# Fitting a minibinder to a carboxypeptidase regulatory-like domain

The surface this binder covers is made mostly of β-strands, where tyrosines lie among charged side chains. It belongs to a carboxypeptidase regulatory-like domain-containing protein from Flavobacteriia bacterium 40-80. The binder has 78 residues in three helices.

Target sequence: MKSSNKYILFVLVFVVAFFTGCKPKKDTVAKIYVYNNTNKVIPECRVVLWGKASPDGKGQENVVIYETAYTNSAGEAVFYFSELYQKGMAGVAILNIEAKKGNYNGSGIIKVEEEITNEATVYIAP

Starting binder: SMILKRIAKIAKRIAKNTDDPDTKLLAILDIINVKIQFRIQEVREKLKKGRTRKLKKKLEDLESISIKITKIQIEIFQ

Here is the predicted structure of the unmutated complex.
Amino acid sequence: MKSSNKYILFVLVFVVAFFTGCKPKKDTVAKIYVYNNTNKVIPECRVVLWGKASPDGKGQENVVIYETAYTNSAGEAVFYFSELYQKGMAGVAILNIEAKKGNYNGSGIIKVEEEITNEATVYIAP
Amino acid sequence: SMILKRIAKIAKRIAKNTDDPDTKLLAILDIINVKIQFRIQEVREKLKKGRTRKLKKKLEDLESISIKITKIQIEIFQ
């Protein structure tokens, strides 16, 4: 009997709604862990992610990315890049890491890929 | 925006408590840039509701100021 027509229509509507864009967008995130030269986590450390992006070769004036954050009590500096893709960042970026607290500093590199949490560690020393 | 508020809070504490001039200057510039980023967010929200030449020009000016602050911070680093 056709009493199941309501369920068939409901399933079809549900399937169409499911396909029309129910996928959640994942954030593009970078997490930088900062330690000192004795492997102690370092809170409130200033961390910069920056990268040169310009085929025109104009030095510092063509910096596309310069983002700053401070480490939390676990020594983590977290960067959210969802708005940065509005500025032309596409796919994969390789960024320099600079970390500074007082006279302690350190550097590194992070590869940032879209829609994942990217991680890197930096050690700081006098 | 909670991220921006946290950056400003830590930067204010560092700027008040540090004896190192470069660290103090970097923190002050972080505070200023956070204020600019809040203004950029506000202008972008208004642009979604209605584009005007004035709002577009204001966004461009704010973004230009943020770039100039970043250039100064890079020079302090180097």
């Amino acid at each position: 009997m056709k009493s199941s027509n309501k369920y068939i229509l409901f399933v079809l509507v549900f399937v169409v709604a499911f396909f029309t864009g129910c996928k959640p967008k994942k954030d593009t995130v970078a997490k930088i862990y900062v330690y000192n030269n004795t492997n102690k986590v370092i809170p409130e450390c200033r961390v910069v992610l920056w990268g040169k992006a310009s085929p025109d070769g104009k030095g510092q004036e063509n910096v596309v990315i310069y983002e700053t954050a401070y480490t939390n009590s676990a020594g983590e500096a977290v960067f959210y890049f969802s708005e940065l893709y509005q500025k032309g960042m596409a796919g994969v970026a390789i960024l320099n890491i600079e970390a500074k607290k007082g006279n302690y500093n350190g550097s590194g590199i992070i590869k940032v890929e879209e829609e994942i949490t990217n991680e890197a560690t930096v050690y700081i020393a006098p | 925006s909670m991220i921006l508020k946290r950056i400003a809070k830590i930067a204010k504490r560092i700027a008040k408590n540090t004896d190192d001039p470069d660290t103090k200057l970097l923190a002050i510039l972080d505070i200023i840039n956070v204020k600019i980023q809040f203004r950029i967010q506000e202008v972008r929200e208004k642009l979604k509701k209605g584009r005007t030449r004035k709002l577009k020009k204001k966004l461009e000016d704010l973004e230009s100021i943020s770039i100039k602050i970043t250039k100064i911070q890079i020079e302090i680093f180097q």

All structures and binding effects here are computed rather than measured, so they may be mistaken. Each trial mutates the binder and compares it with the running best, initially the starting design.

## Trial 1

What does Asp20Glu + Ala27Leu do to affinity for the target? It sharply lowers the predicted affinity. The binder's loop residue Asp20 only grazes the target's Lys100, as Ala27 in helix 2 does the target's Tyr70. Both replacements are larger, and leucine may crowd the tyrosine, but the variant cannot be placed reliably, leaving the cause open.

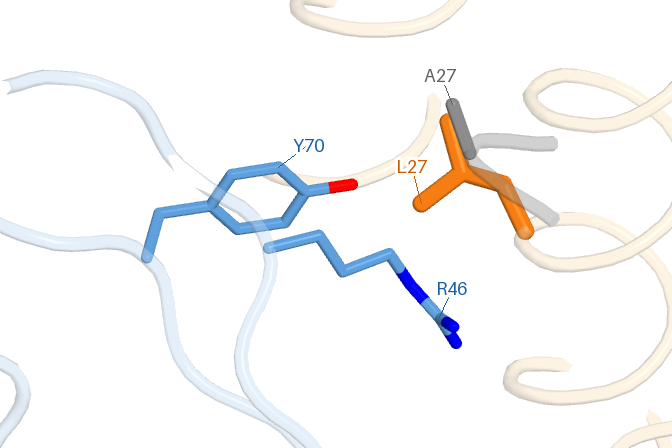
Ala27Leu near the target's Arg46 and Tyr70, with the old side chain gray, the new one orange and target residues blue. Only one of the repeated predictions is pictured each time, with dashes for its possible hydrogen bonds; a bond that most other predictions lack is treated as absent in the text.

## Trial 2

Is Ile7Asn + Ile74Lys better, worse or the same for binding? Far better, the prediction says, and it becomes the running best. In helix 1, Asn7 keeps isoleucine's contacts with the target's Ala69 and Tyr70 and adds a hydrogen bond to the Tyr70 backbone. In helix 3, Lys74 rests against the target's Tyr66, as isoleucine did. An amide suits an exposed strand backbone, though either mutation could account for the gain.

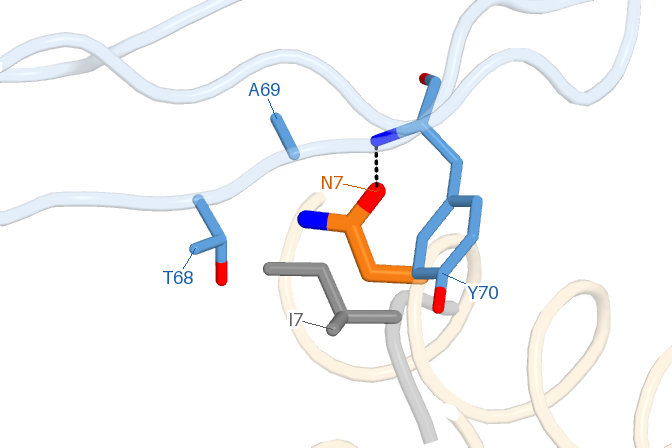
Ile7Asn beside the target's Thr68, Ala69 and Tyr70.

## Trial 3

Were the binder to carry Arg13His + Leu26Glu, how would it fare? Likely on par with the running best, which stays. In helix 1, His13 replaces a salt bridge to the target's Glu44 with a hydrogen bond. In helix 2, Glu26 forms salt bridges with the target's Arg46 and Lys100, while the binder's Phe77 loses contact with the target's Glu98 and Lys100. Gains and losses may cancel.

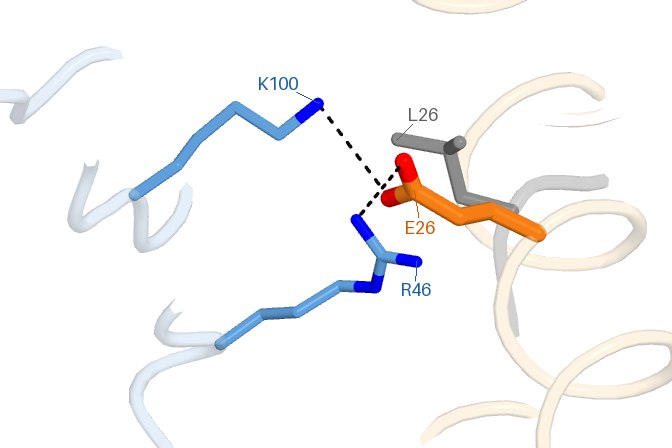
Leu26Glu with the target's Arg46 and Lys100.

## Trial 4

Would one anticipate weaker binding from Ile14Leu + Gln73Leu? Yes, much weaker binding is expected, and neither is kept. Leu14 in helix 1 still meets the target's Tyr70. In helix 3, Leu73 leans on the target's Tyr66 but cannot make glutamine's hydrogen bond to the target's Arg46. That lost bond or leucine's different branching at 14 could be responsible.

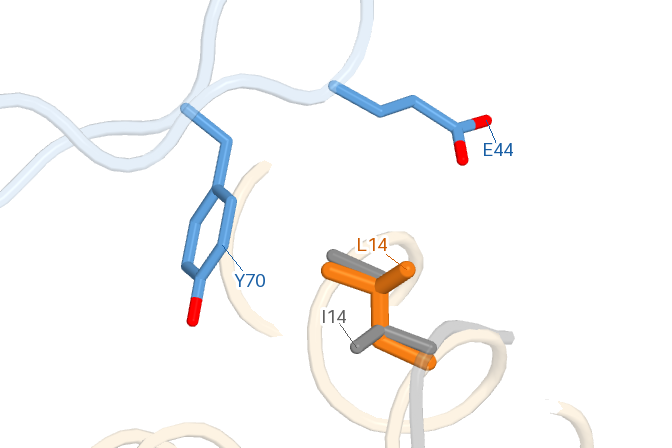
Ile14Leu near the target's Glu44 and Tyr70.

## Trial 5

What does Thr23Ser + Thr70Ile do to affinity? It raises the predicted affinity, and both mutations carry forward. Ser23 in helix 2 brushes the target's Lys100 and Gly102, where threonine had no steady contact, and the binder's Asp20 now forms a salt bridge with that lysine and touches the glycine. In helix 3, Ile70 offers the target's Tyr66 a more hydrophobic partner. A closer loop and better packing are both plausible explanations.

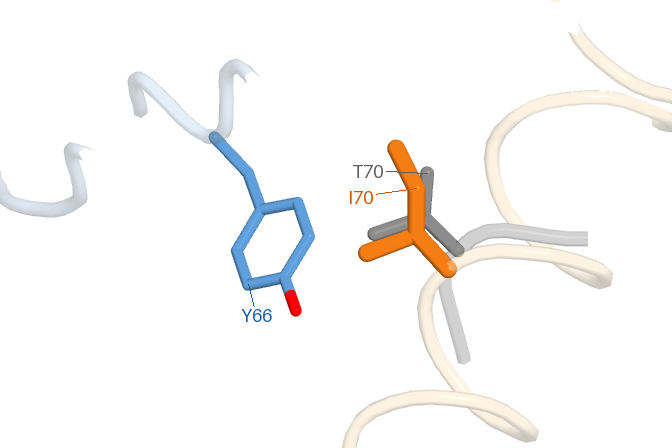
Thr70Ile against the target's Tyr66.

## Trial 6

Does Leu26Gln bind better, worse or the same? Far worse in the model, so leucine stays. Leu26 lies against the target's Arg46 and Lys100, whereas glutamine only skims the arginine, and the binder's Asp20 loses its salt bridge. Leucine can cover the hydrocarbon stems of these basic residues, and glutamate in trial 3 could pair with their charges. Neutral, polar glutamine presumably does neither well.

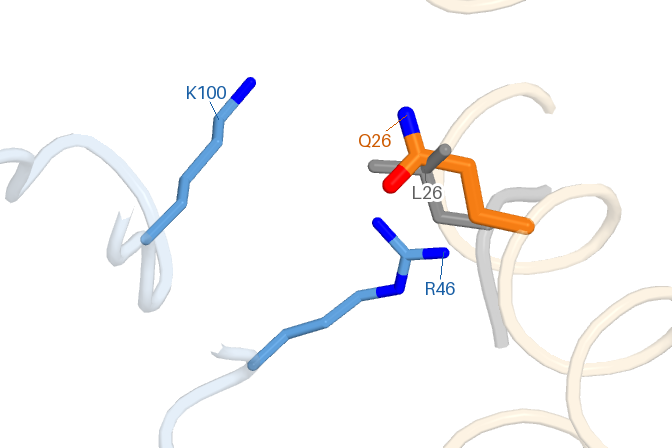
Leu26Gln with the target's Arg46 and Lys100.

## Trial 7

Were the binder to carry Ser23Thr + Asp30Leu, how would it fare? Likely far worse, so the running best stands. Asp30 in helix 2 forms a salt bridge with the target's Arg46 and a hydrogen bond to the target's Tyr70, and leucine can supply neither. No dependable binding position emerges. Reversing the serine from trial 5 may also contribute.

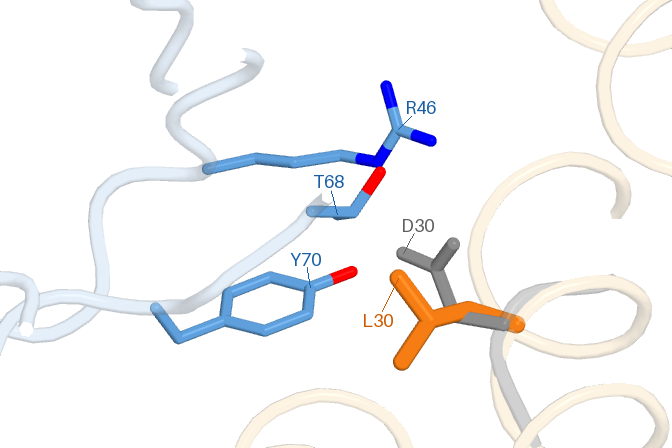
Asp30Leu, laid onto the earlier design's pose, with the target's Arg46, Thr68 and Tyr70.

## Trial 8

Should one expect Asp30Ser + Lys74Leu to bind less well? Yes, the predicted loss is large, and the pair is dropped. The model cannot settle on a bound arrangement. Serine is polar but short and uncharged, so it probably cannot replace Asp30 beside the target's Arg46. Swapping the lysine that rests on the target's Tyr66 could matter too.

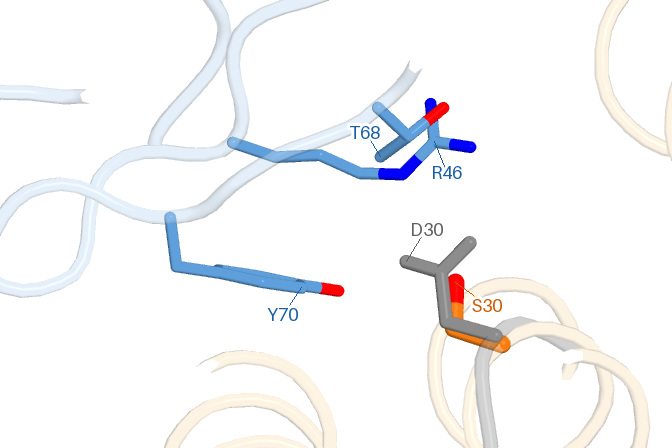
Asp30Ser, overlaid on the earlier design's pose, with the target's Arg46, Thr68 and Tyr70.

## Trial 9

What does Ala27Val + Phe77Glu do to affinity? It lowers the computed affinity, and the running best is unchanged. Val27, like alanine, scarcely reaches the target's Tyr70. Near the binder's C-terminus, Glu77 abandons phenylalanine's contacts with the target's Glu98 and Lys100 for a salt bridge to Arg46 and a hydrogen bond to Tyr66. The binder's Asp20 and Leu26 also release Lys100, which may outweigh the new bonds.

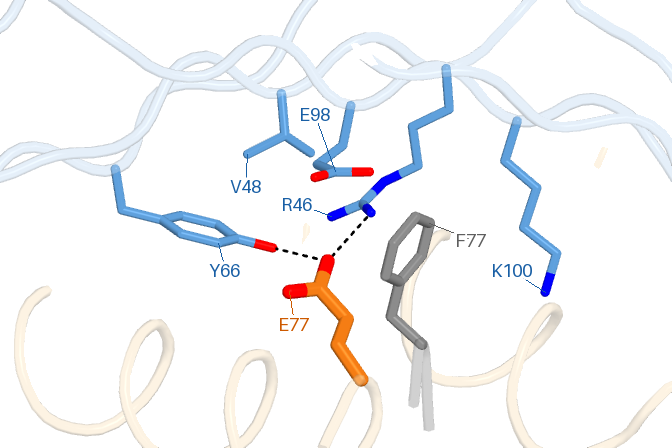
Phe77Glu among the target's Arg46, Val48, Tyr66, Glu98 and Lys100.

## Trial 10

Is Asp20Leu + Gln73Arg better, worse or the same for binding? It is predicted to be far worse and is set aside. Leucine removes the charge that pairs with the target's Lys100, and arginine puts a positive charge where Gln73 hydrogen-bonds to the target's Arg46. Either could be harmful, but the modelled placement is too uncertain to say more.

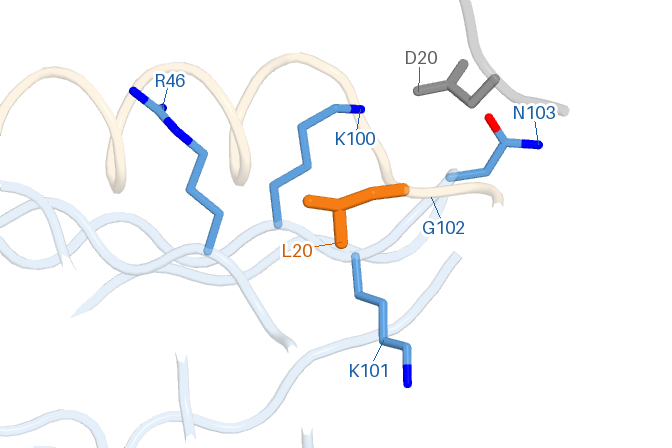
Asp20Leu, laid onto the earlier design's pose, near the target's Arg46, Lys100 and Gly102.

## Trial 11

Were the binder to carry Ile14Val, how would it fare? Likely better, and this variant becomes the running best. Valine keeps the contact with the target's Tyr70 while shedding one carbon. The binder's Asp30 now nestles against the target's Arg46, and Arg13 lies less closely along the target's Glu44 but retains its salt bridge. The smaller side chain may let the helices seat more comfortably.

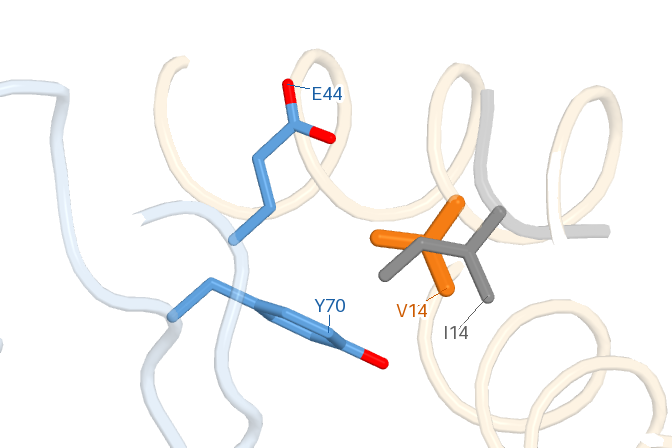
Ile14Val near the target's Glu44 and Tyr70.

## Trial 12

Would one anticipate weaker binding from Asn7Ser + Asp22Asn? Yes, far weaker binding is predicted, so neither stays. Ser7 preserves the hydrogen bond to the target's Tyr70 backbone but loses contact with Ala69. In helix 2, Asn22 gives up a negative charge and a faint contact with the target's Lys100, and the binder's Asp20 loses its bridge there. Keeping the backbone bond is evidently not enough.

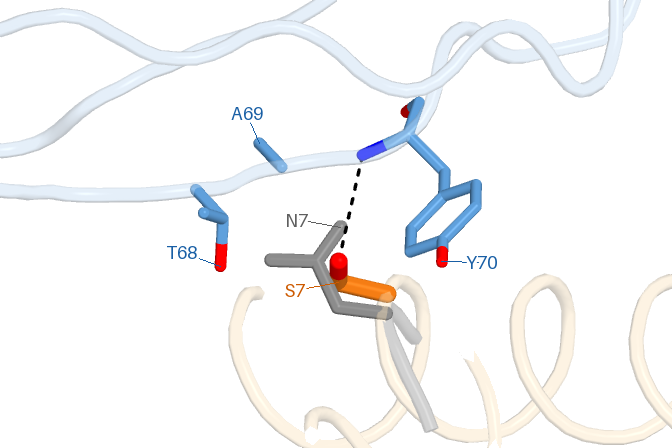
Asn7Ser beside the target's Thr68, Ala69 and Tyr70.

## Trial 13

What does Val14Ile + Asp30Leu do to affinity? Predicted affinity falls steeply, and the running best holds. The variant has no trustworthy placement on the target. Restoring isoleucine undoes trial 11, but earlier designs docked with it, so suspicion falls mainly on Leu30, which leaves the target's Arg46 and Tyr70 without their polar partner.

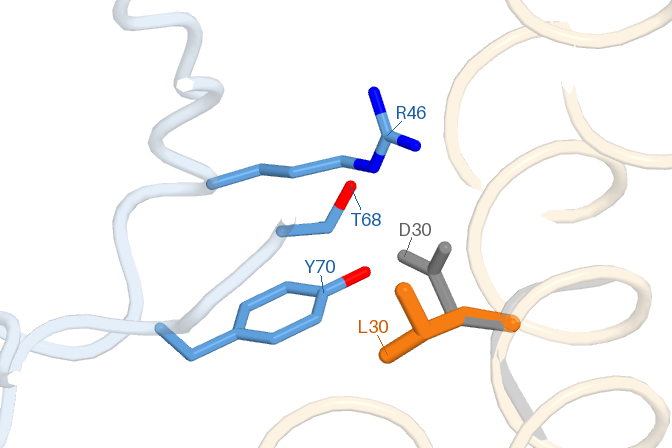
Asp30Leu, superimposed on the earlier design's pose, with the target's Arg46, Thr68 and Tyr70.

## Trial 14

Does Ala11Ser + Val14Ile bind better, worse or the same? Much worse by prediction, and both are discarded. Ala11 in helix 1 sits against the target's Tyr70, whereas serine hardly meets it. Ile14 still touches that ring, but the binder's Asp30 fits less snugly against the target's Arg46 and Tyr70. Isoleucine probably explains part of the loss, and a hydroxyl at a nonpolar contact may add to it.

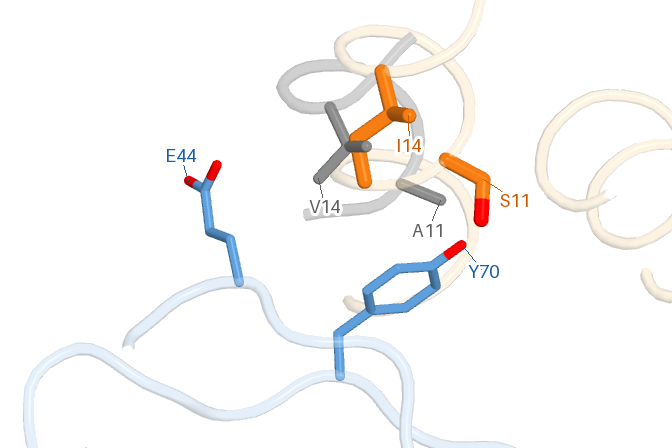
Val14Ile and Ala11Ser near the target's Glu44 and Tyr70.

## Trial 15

Were the binder to carry Ile3Tyr, how would it fare? Likely about the same, so isoleucine remains. At the start of helix 1, either side chain rests on the target's Tyr80, and the other contacts hold. This edge of the interface seems to accept an aliphatic or an aromatic residue.

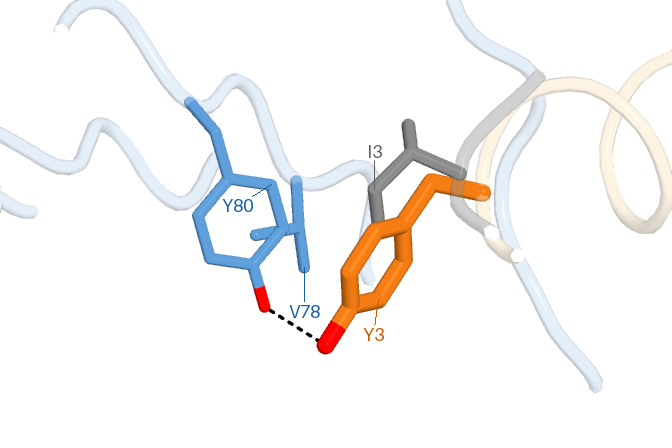
Ile3Tyr near the target's Val78 and Tyr80.

## Trial 16

Should one expect Ile3Tyr + Ile10Phe to bind less well? Yes, a large drop is expected, and the pair is rejected. Tyr3 now spreads over the target's Phe79, Tyr80, Glu83 and Leu84, while Phe10 keeps Tyr70 but trades Glu44 for Asn72. The binder's Asn7 moves its backbone bond from the target's Tyr70 to Thr68, and Asp20 loses its bridge. Since Tyr3 alone made little difference, the bulky Phe10 probably displaces helix 1.

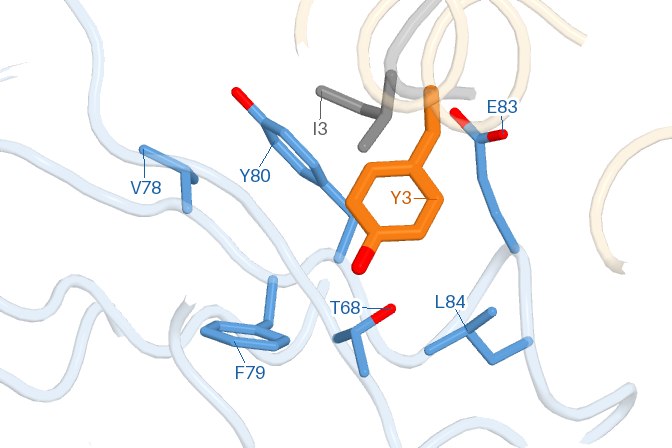
Ile3Tyr with the target's Thr68, Val78, Phe79, Tyr80, Glu83 and Leu84.

## Trial 17

What does Arg13Trp + Asp22Met do to affinity? It greatly reduces the modelled affinity, so neither carries forward. Tryptophan touches the target's Glu44 but cannot form arginine's salt bridge. Met22 makes no lasting contact, and the binder's Asp20 and Leu26 both let go of the target's Lys100. As in trial 12, removing the charge at 22 accompanies a lost Asp20 bridge, though neither trial isolates it.

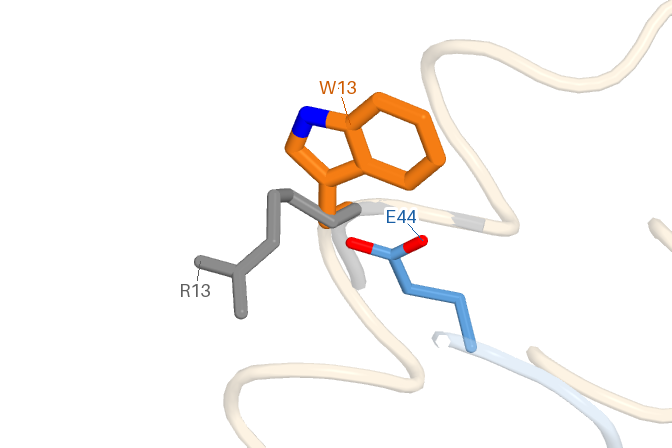
Arg13Trp beside the target's Glu44.

## Trial 18

Is Ile10Leu + Arg13His better, worse or the same for binding? Far worse, the model says, and the running best stays. Leu10 keeps the target's Tyr70 but loses Glu44, to which His13 offers a hydrogen bond in place of a salt bridge. The binder's Asp20 also loses its bridge. Histidine was tolerated in trial 3, albeit in another setting, so isoleucine's shape at 10 may be important.

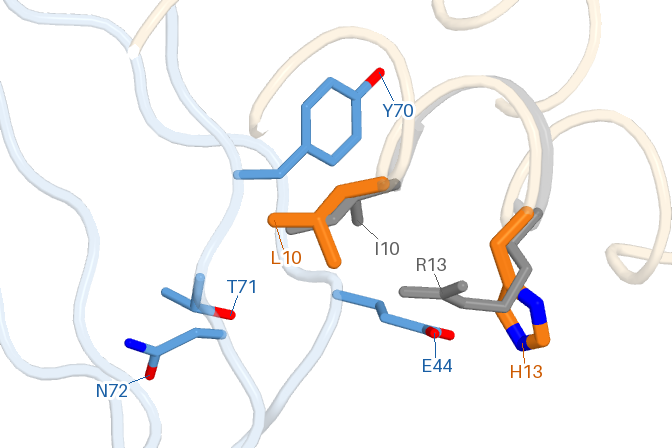
Ile10Leu and Arg13His near the target's Glu44, Tyr70, Thr71 and Asn72.

## Trial 19

Were the binder to carry Asp30Val + Gln78Phe, how would it fare? Likely far worse, so neither is adopted. No credible bound arrangement is found. The binder's terminal Gln78 had no steady contact to lose, which points to valine's inability to make Asp30's bonds with the target's Arg46 and Tyr70.

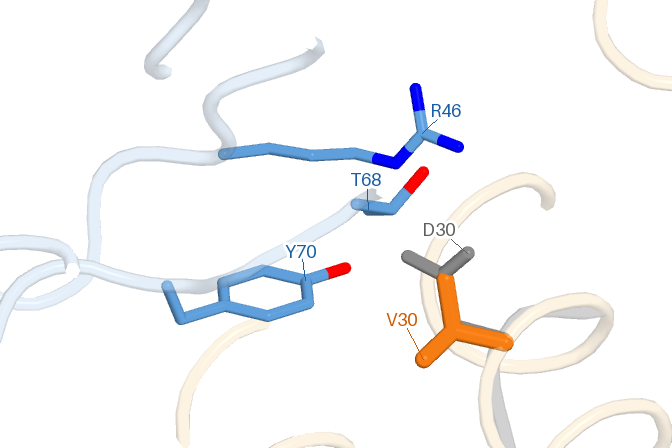
Asp30Val, laid onto the earlier design's pose, with the target's Arg46, Thr68 and Tyr70.

## What the target wants

The best design overall comes from trial 11 and carries Ile7Asn + Ile14Val + Thr23Ser + Thr70Ile + Ile74Lys. Its interface is modelled with confidence, and it is predicted to bind far better than the starting design.

Final binder: SMILKRNAKIAKRVAKNTDDPDSKLLAILDIINVKIQFRIQEVREKLKKGRTRKLKKKLEDLESISIKIIKIQKEIFQ

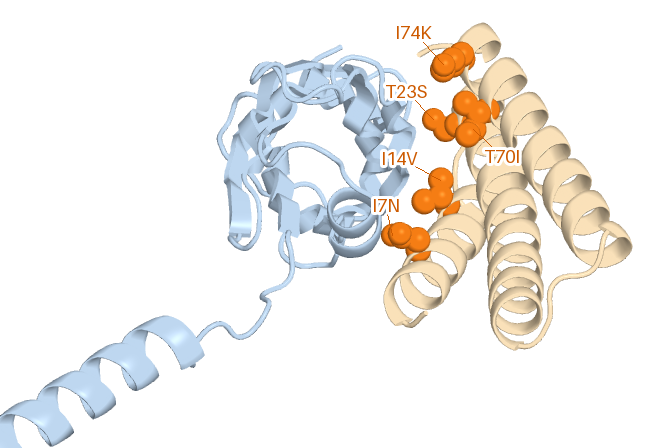
The final complex, with the target pale blue, the binder pale orange and side chains that differ from the start as orange spheres.

Around the target's Tyr70, the predictions favor compact nonpolar binder residues: Ile10, Ala11 and Val14, the last being the only gain traced to a single mutation. They also favor Asn7 reaching that tyrosine's backbone. The binder's Ile70 and Lys74 cover the target's Tyr66, while its Tyr80 accepts isoleucine or tyrosine at position 3.

For the target's charges, the predictions favor complementary partners on the binder: Arg13 for Glu44, Asp20 for Lys100, and Asp30 and Gln73 for Arg46. Leu26 spans Arg46 and Lys100, with Ser23 and Asp22 near the lysine. Every variant lacking Asp30 loses a reliable placement, although each carries a second mutation.

The predictions argue against removing those acidic side chains, placing glutamine at 26, or adding bulk at 10, 14 or 27. Most of these warnings come from paired mutations, so they apply less firmly to any one residue.